Side-chain swaps in a minibinder against a head-to-tail stopper

The target was the head-to-tail stopper of Pulverervirus PFR1.

Target sequence: MIGPRHLNQPIEIQRATTTRNSLNNQVKAWTKLADVLGFIEQKSTTEQVDDRDVVVTTMQAMLPPGVDVKAHDRIKSGGQLWEVDGDPVRFWNPRVAAFSHQTVKLIGTTAGG

Starting binder: SSEELREFENEFMSLYYEFKKYVKENGLEFDEETLREFLKGRDKAKIRFLLNFMKRNSPEVFKEALKIAEDELSLFTYLFFRAVKNQ

Modelled complex:
């Protein structure tokens, strides 16, 4: 019953390296690490602010568990770009002795167009 | 416990990424034969920790793997690739 039924979206993983330009200033260079199949979704949670419930919407990506993704990486999908917020969370399924997937929180949206 | 699971995940993924690096740096195949060679020179304590966790946490899969494996290293390489099959 349970499987990777949602991992069907093309996702590009990017990582920054720091280099120096001709003026000896540090600049970031983004490099593609991988193209993978994953799933980006909106998640809504209720938080309390000043004794009121506020719905907070965040973005999350589900990725294959072996993808080398880290905090501050960027992911690109469907013309949109996000930054990975925090460390990935991986999920172990003891019934089959395998990792099922990992998730990362996403912040910052840059419209690709 | 949740602490044991987190330790397992960290140790397993550390080994996984070290092996991927080894494969990439040496132009090798990402397969069981290559993993077996990679592990021959390494500390067996980590391997036994990972095996013991899987034995306790996934006993039915572990028992099936024992029917196939000829030795401890073959047991681990089988379970390693099973653990990452959802790549």
């Amino acid at each position: 019953m349970i499987g990777p039924r949602h991992l069907n979206q093309p996702i590009e993983i990017q990582r920054a390296t720091t280099t120096r330009n001709s003026l000896n200033n540090q600049v970031k260079a983004w490099t593609k690490l991988a193209d993978v199949l994953g799933f980006i979704e909106q998640k809504s949670t209720t938080e309390q602010v000043d004794d009121r419930d506020v719905v907070v919407t965040t973005m999350q990506a589900m990725l294959p568990p072996g993808v080398d993704v880290k905090a501050h990486d960027r992911i690109k999908s469907g013309g949109q770009l996000w930054e990975v917020d925090g460390d990935p969370v991986r999920f172990w399924n003891p019934r089959v002795a395998a990792f099922s997937h990992q998730t990362v929180k996403l912040i910052g949206t840059t419209a690709g167009g | 416990s949740s602490e044991e699971l987190r330790e397992f995940e960290n140790e397993f993924m550390s080994l996984y990424y070290e092996f991927k690096k080894y494969v990439k740096e040496n132009g090798l195949e990402f397969d069981e034969e290559t993993l077996r060679e990679f592990l021959k020179g390494r500390d067996k304590a980590k391997i036994r920790f990972l095996l013991n966790f899987m034995k306790r946490n996934s006993p039915e899969v572990f028992k099936e793997a024992l029917k196939i494996a000829e030795d401890e290293l073959s047991l681990f390489t089988y379970l390693f690739f099973r653990a990452v099959k959802n790549q």

Every structure and binding outcome here came from computation, and none from measurement.

Mutant 1. Three binder swaps, Leu5 to Tyr, Tyr16 to Leu and Ala83 to Leu, were together predicted to diminish binding severely. Originally, Leu5 and Tyr16 in helix 1 lay against target Trp92 and Gly66, respectively. Ala83 in helix 5 also touched Trp92 and shared a backbone hydrogen bond with target Phe99. A larger side chain may have crowded that close approach, but the mutant could not be placed reliably, leaving the cause open.

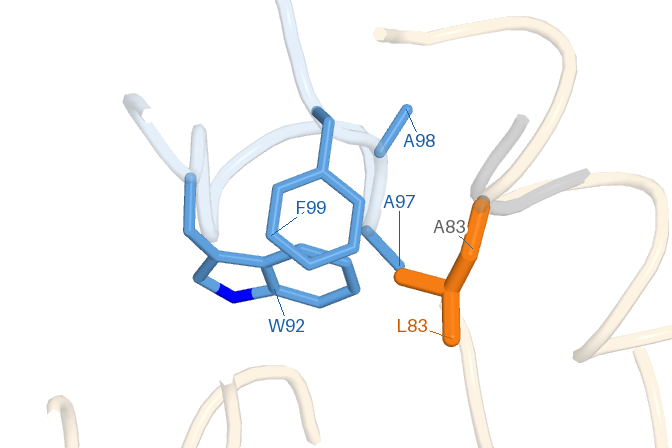
Ala83 to Leu, overlaid on the parent's pose, with the old side chain gray, the new one orange and target Trp92, Ala97, Ala98 and Phe99 blue. Here and below, any dashes link polar atoms that lie close in one sampled model; the text follows the consensus of the predictions, so the two can differ.

Mutant 2. Lys20 to Gln, Ser58 to Asn, Asn86 to Tyr and Gln87 to Lys greatly diminished predicted binding. The binder's loop residues Ser58, Asn86 and Gln87 had hydrogen-bonded to the target backbone at Pro94, Phe99 and Gly66, respectively, while Lys20 only grazed Gly66. Such bonds depend on reach and angle, which the swaps may have upset, though no dependable complex emerged to show it.

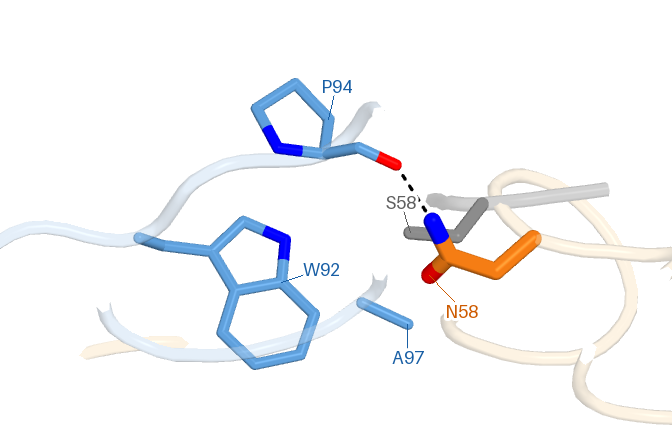
Ser58 to Asn beside target Trp92, Pro94 and Ala97.

Mutant 3. Phe62 to Tyr and Ile68 to Lys in helix 4, with Tyr78 to Met in helix 5, were predicted to boost binding, and this mutant became the parent sequence. None of these positions steadily touched the target before or after. Elsewhere, binder Glu9 gained a salt bridge to target Arg90 and binder Phe53 met target Trp92, while binder Asn57 and Lys85 lost their contacts with target Trp92 and Ala98. The benefit was presumably indirect, perhaps through altered helix packing.

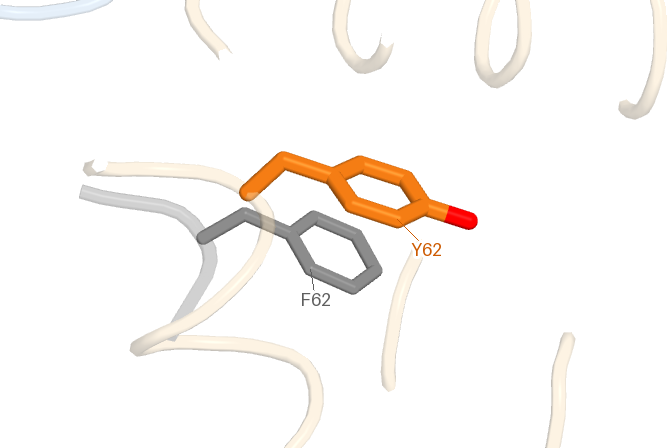
Phe62 to Tyr, with no target residue near enough to draw.

Mutant 4. On its own, Tyr17 to Lys in helix 1 was predicted to diminish binding sharply. The tyrosine had rested against target Asp68 and hydrogen-bonded to Arg90 and the backbone of Gly66 and Val67. Lysine formed a salt bridge with Asp68, but gave up those bonds and brought positive charge close to Arg90. The new ion pair apparently could not offset the repulsion and the missing ring.

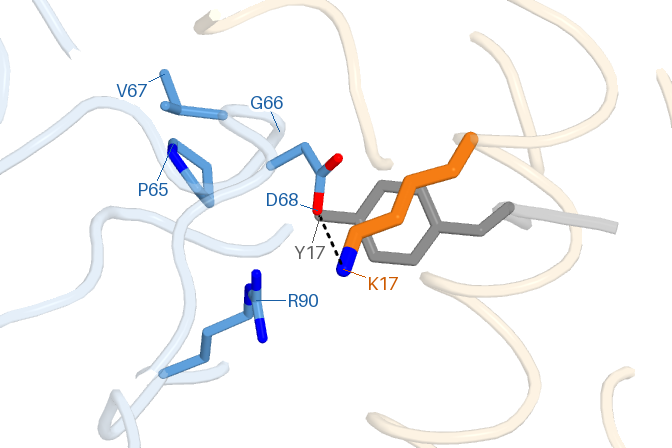
Tyr17 to Lys among target Gly66, Val67, Asp68 and Arg90.

Mutant 5. Predicted binding diminished steeply with Arg6 to Trp, Ser58 to Tyr and Arg82 to Tyr. Binder Arg6 had been peripheral, but Ser58 had nestled against target Pro94 and Ala97, hydrogen-bonding to Trp92 and the Pro94 backbone. Binder Arg82 had bonded to the backbone of target Val96. A ring may not fit the serine's niche, although the mutant's position was too uncertain to tell.

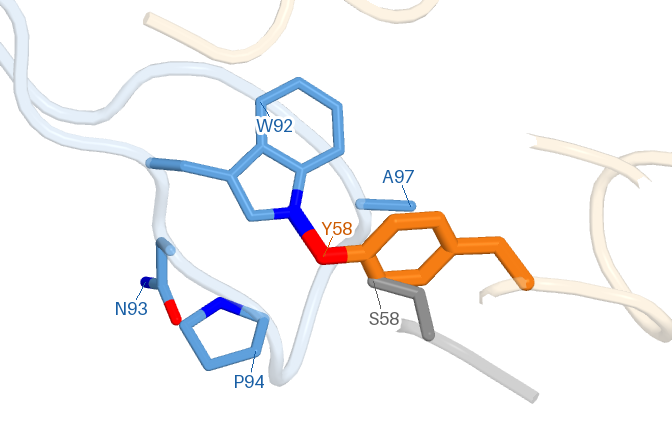
Ser58 to Tyr with target Trp92, Asn93, Pro94 and Ala97.

Mutant 6. Combining Phe12 to Trp, Tyr16 to Gln, Lys20 to Met and Phe53 to Asp was predicted to diminish binding greatly. The binder's rings at 12, 16 and 53 had lain against target Phe99, Gly66 and Trp92, respectively. No trustworthy arrangement was found for the mutant. Burying a carboxylate is costly, so aspartate beside Trp92 was one plausible cause among several.

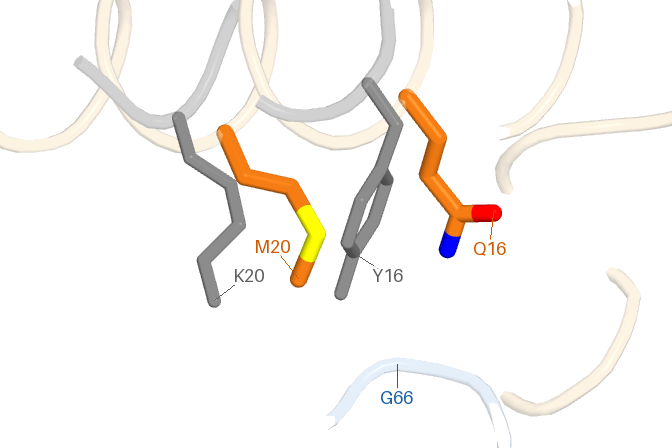
Tyr16 to Gln and Lys20 to Met, overlaid on the parent's pose near target Gly66.

Mutant 7. Met13 to Tyr, Tyr17 to Arg and Val61 to Phe heavily diminished computed binding. Binder position 13 still touched target Arg90 and Phe99, and Phe61 added target Arg95 to its neighbours Val96 and Ala97. Binder Arg17, however, lost the tyrosine's contacts and sat near the like-charged Arg90. The resemblance to mutant 4 suggested that position 17 contributed to the loss.

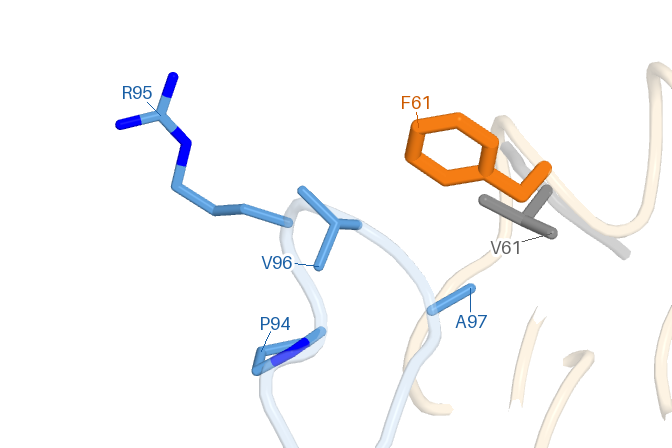
Val61 to Phe alongside target Pro94, Arg95, Val96 and Ala97.

Mutant 8. Tried alone, Leu5 to Tyr was predicted to boost binding, and it joined the parent sequence. Leucine had only brushed target Arg90 and Trp92. Tyrosine lay against both, hydrogen-bonded to their backbone and reached target Phe99, which binder Glu9 stopped touching. Its ring and hydroxyl seemed to suit a strand offering both broad side chains and available backbone groups. This also pointed suspicion toward the other swaps of mutant 1.

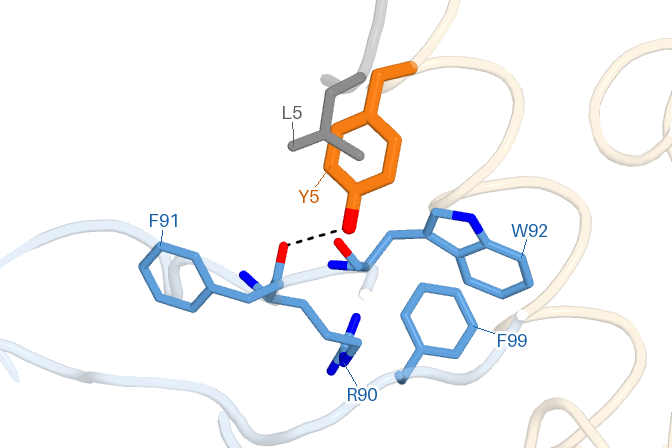
Leu5 to Tyr with target Arg90, Phe91, Trp92 and Phe99.

Mutant 9. The set Phe53 to Gln, Ser58 to Asp, Val61 to Pro and Lys85 to Pro was expected to diminish binding drastically. The replaced residues had contacted the target from Trp92 through Ala98, and the mutant had no convincing placement. Proline lacks an amide hydrogen and may have disturbed helix 4, while Asp58 may have put charge in largely nonpolar surroundings.

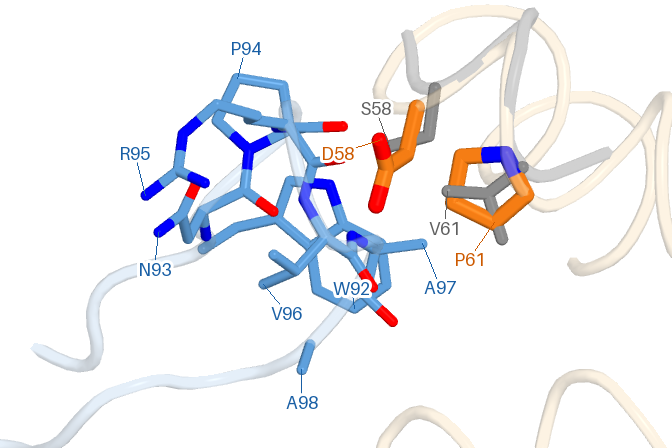
Ser58 to Asp and Val61 to Pro, overlaid on the parent's pose beside target Trp92 through Ala98.

Mutant 10. The single helix 1 swap Glu9 to Tyr strongly diminished predicted binding. Tyrosine still touched target Arg90, but a hydrogen bond replaced the salt bridge, and binder Tyr5 lost contact with target Phe99. Either the lost charge or the added bulk one turn from Tyr5 could have mattered.

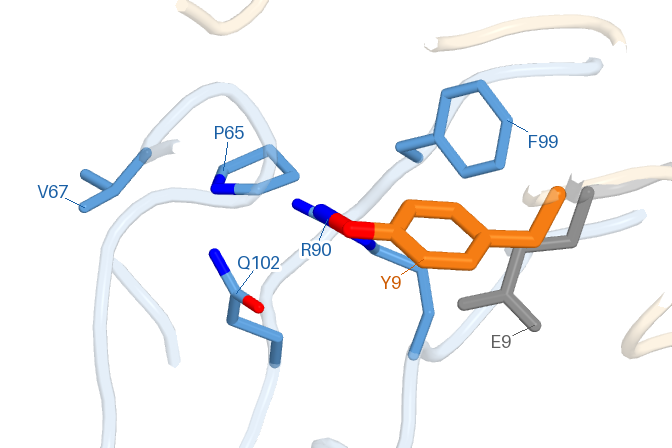
Glu9 to Tyr near target Pro65, Val67, Arg90 and Phe99.

Mutant 11. Asn10 to Asp left predicted binding essentially unchanged and was not kept. Neither side chain at this helix 1 position made a lasting contact with the target, which probably explained why the extra charge mattered little.

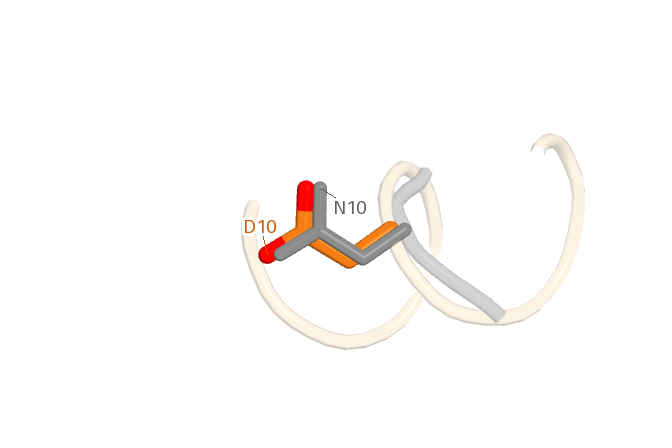
Asn10 to Asp, with no target residue within drawing range.

Mutant 12. Together, Glu9 to Ser, Glu11 to Leu, Tyr17 to Phe and Val84 to Ile boosted predicted binding, and all entered the parent sequence. Binder Phe17 lay across target Gly66, Val67 and Asp68 without the former hydrogen bonds. Ser9 gave up the salt bridge to target Arg90, and positions 11 and 84 stayed off the interface. These contacts did not explain the gain, but showed that the hydroxyl and salt bridge were dispensable in this combination. Bulk thus became the likelier problem in mutant 10.

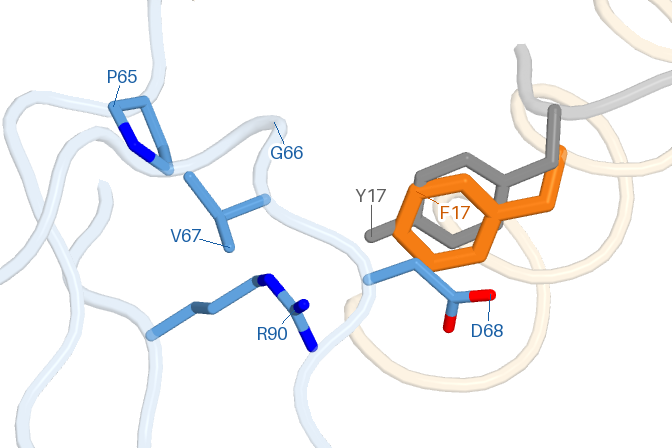
Tyr17 to Phe beside target Gly66, Val67, Asp68 and Arg90.

Mutant 13. Ser58 to Ile, Ala83 to Tyr and Asn86 to Trp were predicted to diminish binding severely. Binder Asn86 no longer had a stable contact, but Ser58 and Ala83 both sat against target Trp92. Isoleucine cannot make serine's side-chain hydrogen bonds, and tyrosine needs far more room than alanine. With no reliable complex, both explanations remained inferences.

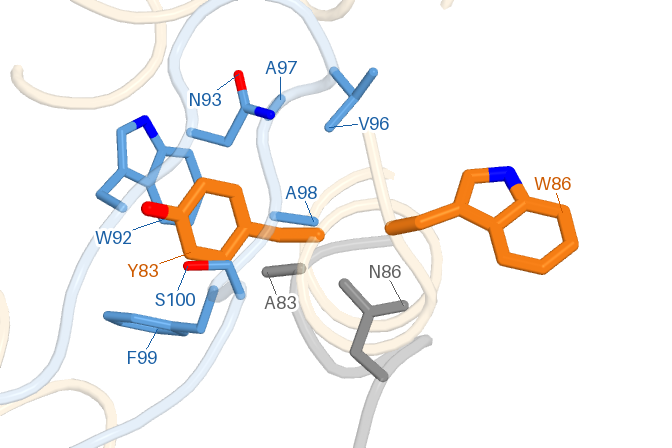
Asn86 to Trp and Ala83 to Tyr, overlaid on the parent's pose near target Trp92, Ala98 and Phe99.

Mutant 14. With Ser9 to Thr, Met54 to Gln, Asn57 to Tyr and Arg82 to His, predicted binding diminished. Binder Thr9 settled against target Phe99, but Gln54 lost methionine's contact with target Trp92, Tyr57 found no steady partner, and His82 lost the bond to the target's Val96 backbone. Glutamine may have been too polar and histidine too short, though neither was tested alone.

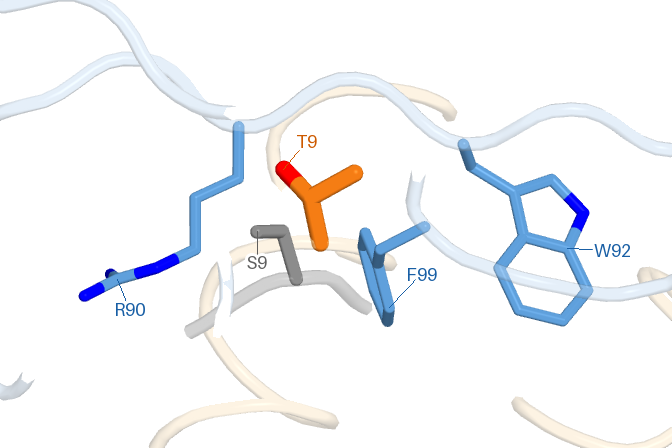
Ser9 to Thr with target Arg90, Trp92 and Phe99.

Mutant 15. Tyr5 to Gln, Lys85 to Ile and Gln87 to Tyr made little difference to predicted binding, so the parent sequence stood. Binder Gln5 lost the tyrosine's hold on target Arg90 through Trp92, and Ile85 merely skimmed target Ala98. Binder Tyr87 kept target Gly66 and added Pro65 and Phe99, while binder Met13, Tyr16 and Phe17 shed contacts. Gains at the tail may have balanced losses along helix 1.

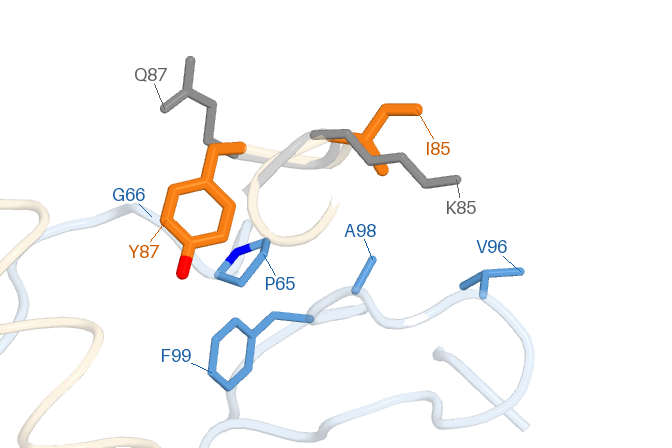
Gln87 to Tyr and Lys85 to Ile near target Pro65, Gly66, Ala98 and Phe99.

Mutant 16. Phe8 to Trp, Phe17 to Val and Asn86 to Met were predicted to diminish binding by a wide margin. Binder Trp8 retained contact with target Trp92 and Phe99, and Met86 gained target Pro65. Binder Val17 touched target Asp68 but no longer Gly66 or Val67, again suggesting a need for a ring there, although the other swaps may have contributed.

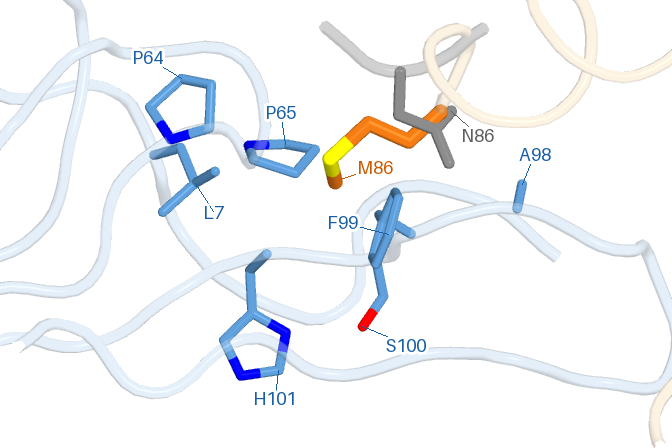
Asn86 to Met among target Pro64, Pro65, Ala98 and Phe99.

Mutant 17. By itself, Phe53 to Leu in helix 3 greatly diminished modelled binding. Phenylalanine had only grazed target Trp92, yet with leucine that contact vanished and the binder shifted. Binder Met54 left Trp92, Ser58 and Arg82 lost their bonds to the target backbone, and binder Leu73 met target Pro65 and Phe99. The ring probably supported the arrangement of its neighbours.

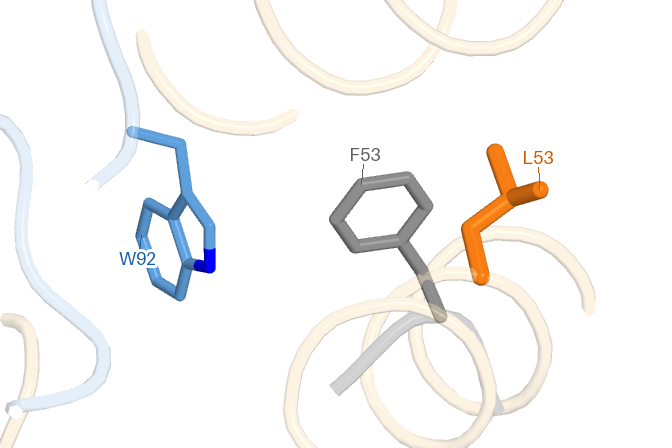
Phe53 to Leu beside target Trp92.

The best design overall was mutant 12, predicted to bind far better than the start. It carried Leu5 to Tyr, Glu9 to Ser, Glu11 to Leu, Tyr17 to Phe, Phe62 to Tyr, Ile68 to Lys, Tyr78 to Met and Val84 to Ile.

Final binder: SSEEYREFSNLFMSLYFEFKKYVKENGLEFDEETLREFLKGRDKAKIRFLLNFMKRNSPEVYKEALKKAEDELSLFTMLFFRAIKNQ

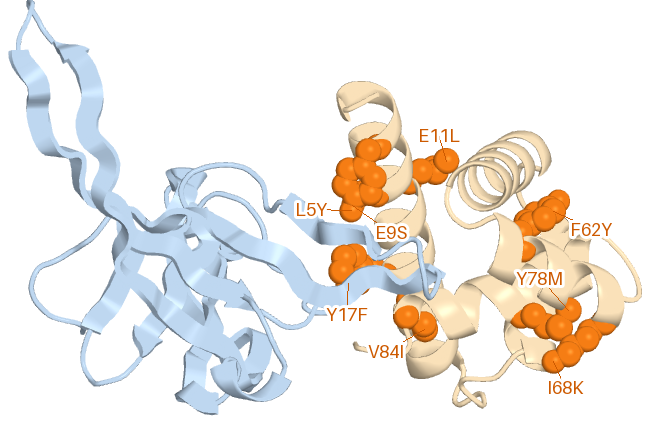
The final complex, with the target pale blue, the binder pale orange and side chains that differ from the start as orange spheres.

The predictions favored a binder that covered target Trp92 and Phe99 with nonpolar side chains, supplied by Phe8, Phe12, Met13, Met54 and Ala83, with Phe53 apparently in support. They also favored tyrosine at binder position 5 along the target's Arg90 to Trp92 strand, and an uncharged ring at 17 over target Gly66 to Asp68. The target's Pro94 to Ala97 stretch was held by the binder's small polar Ser58, nonpolar Val61 and long hydrogen-bond donor Arg82.

The predictions disfavored positive charge at binder position 17 near target Arg90, tyrosine at 9 and leucine at 53. Enlarging Ser58 or Ala83 and replacing Arg82 also looked best avoided, though that evidence came only from combined swaps.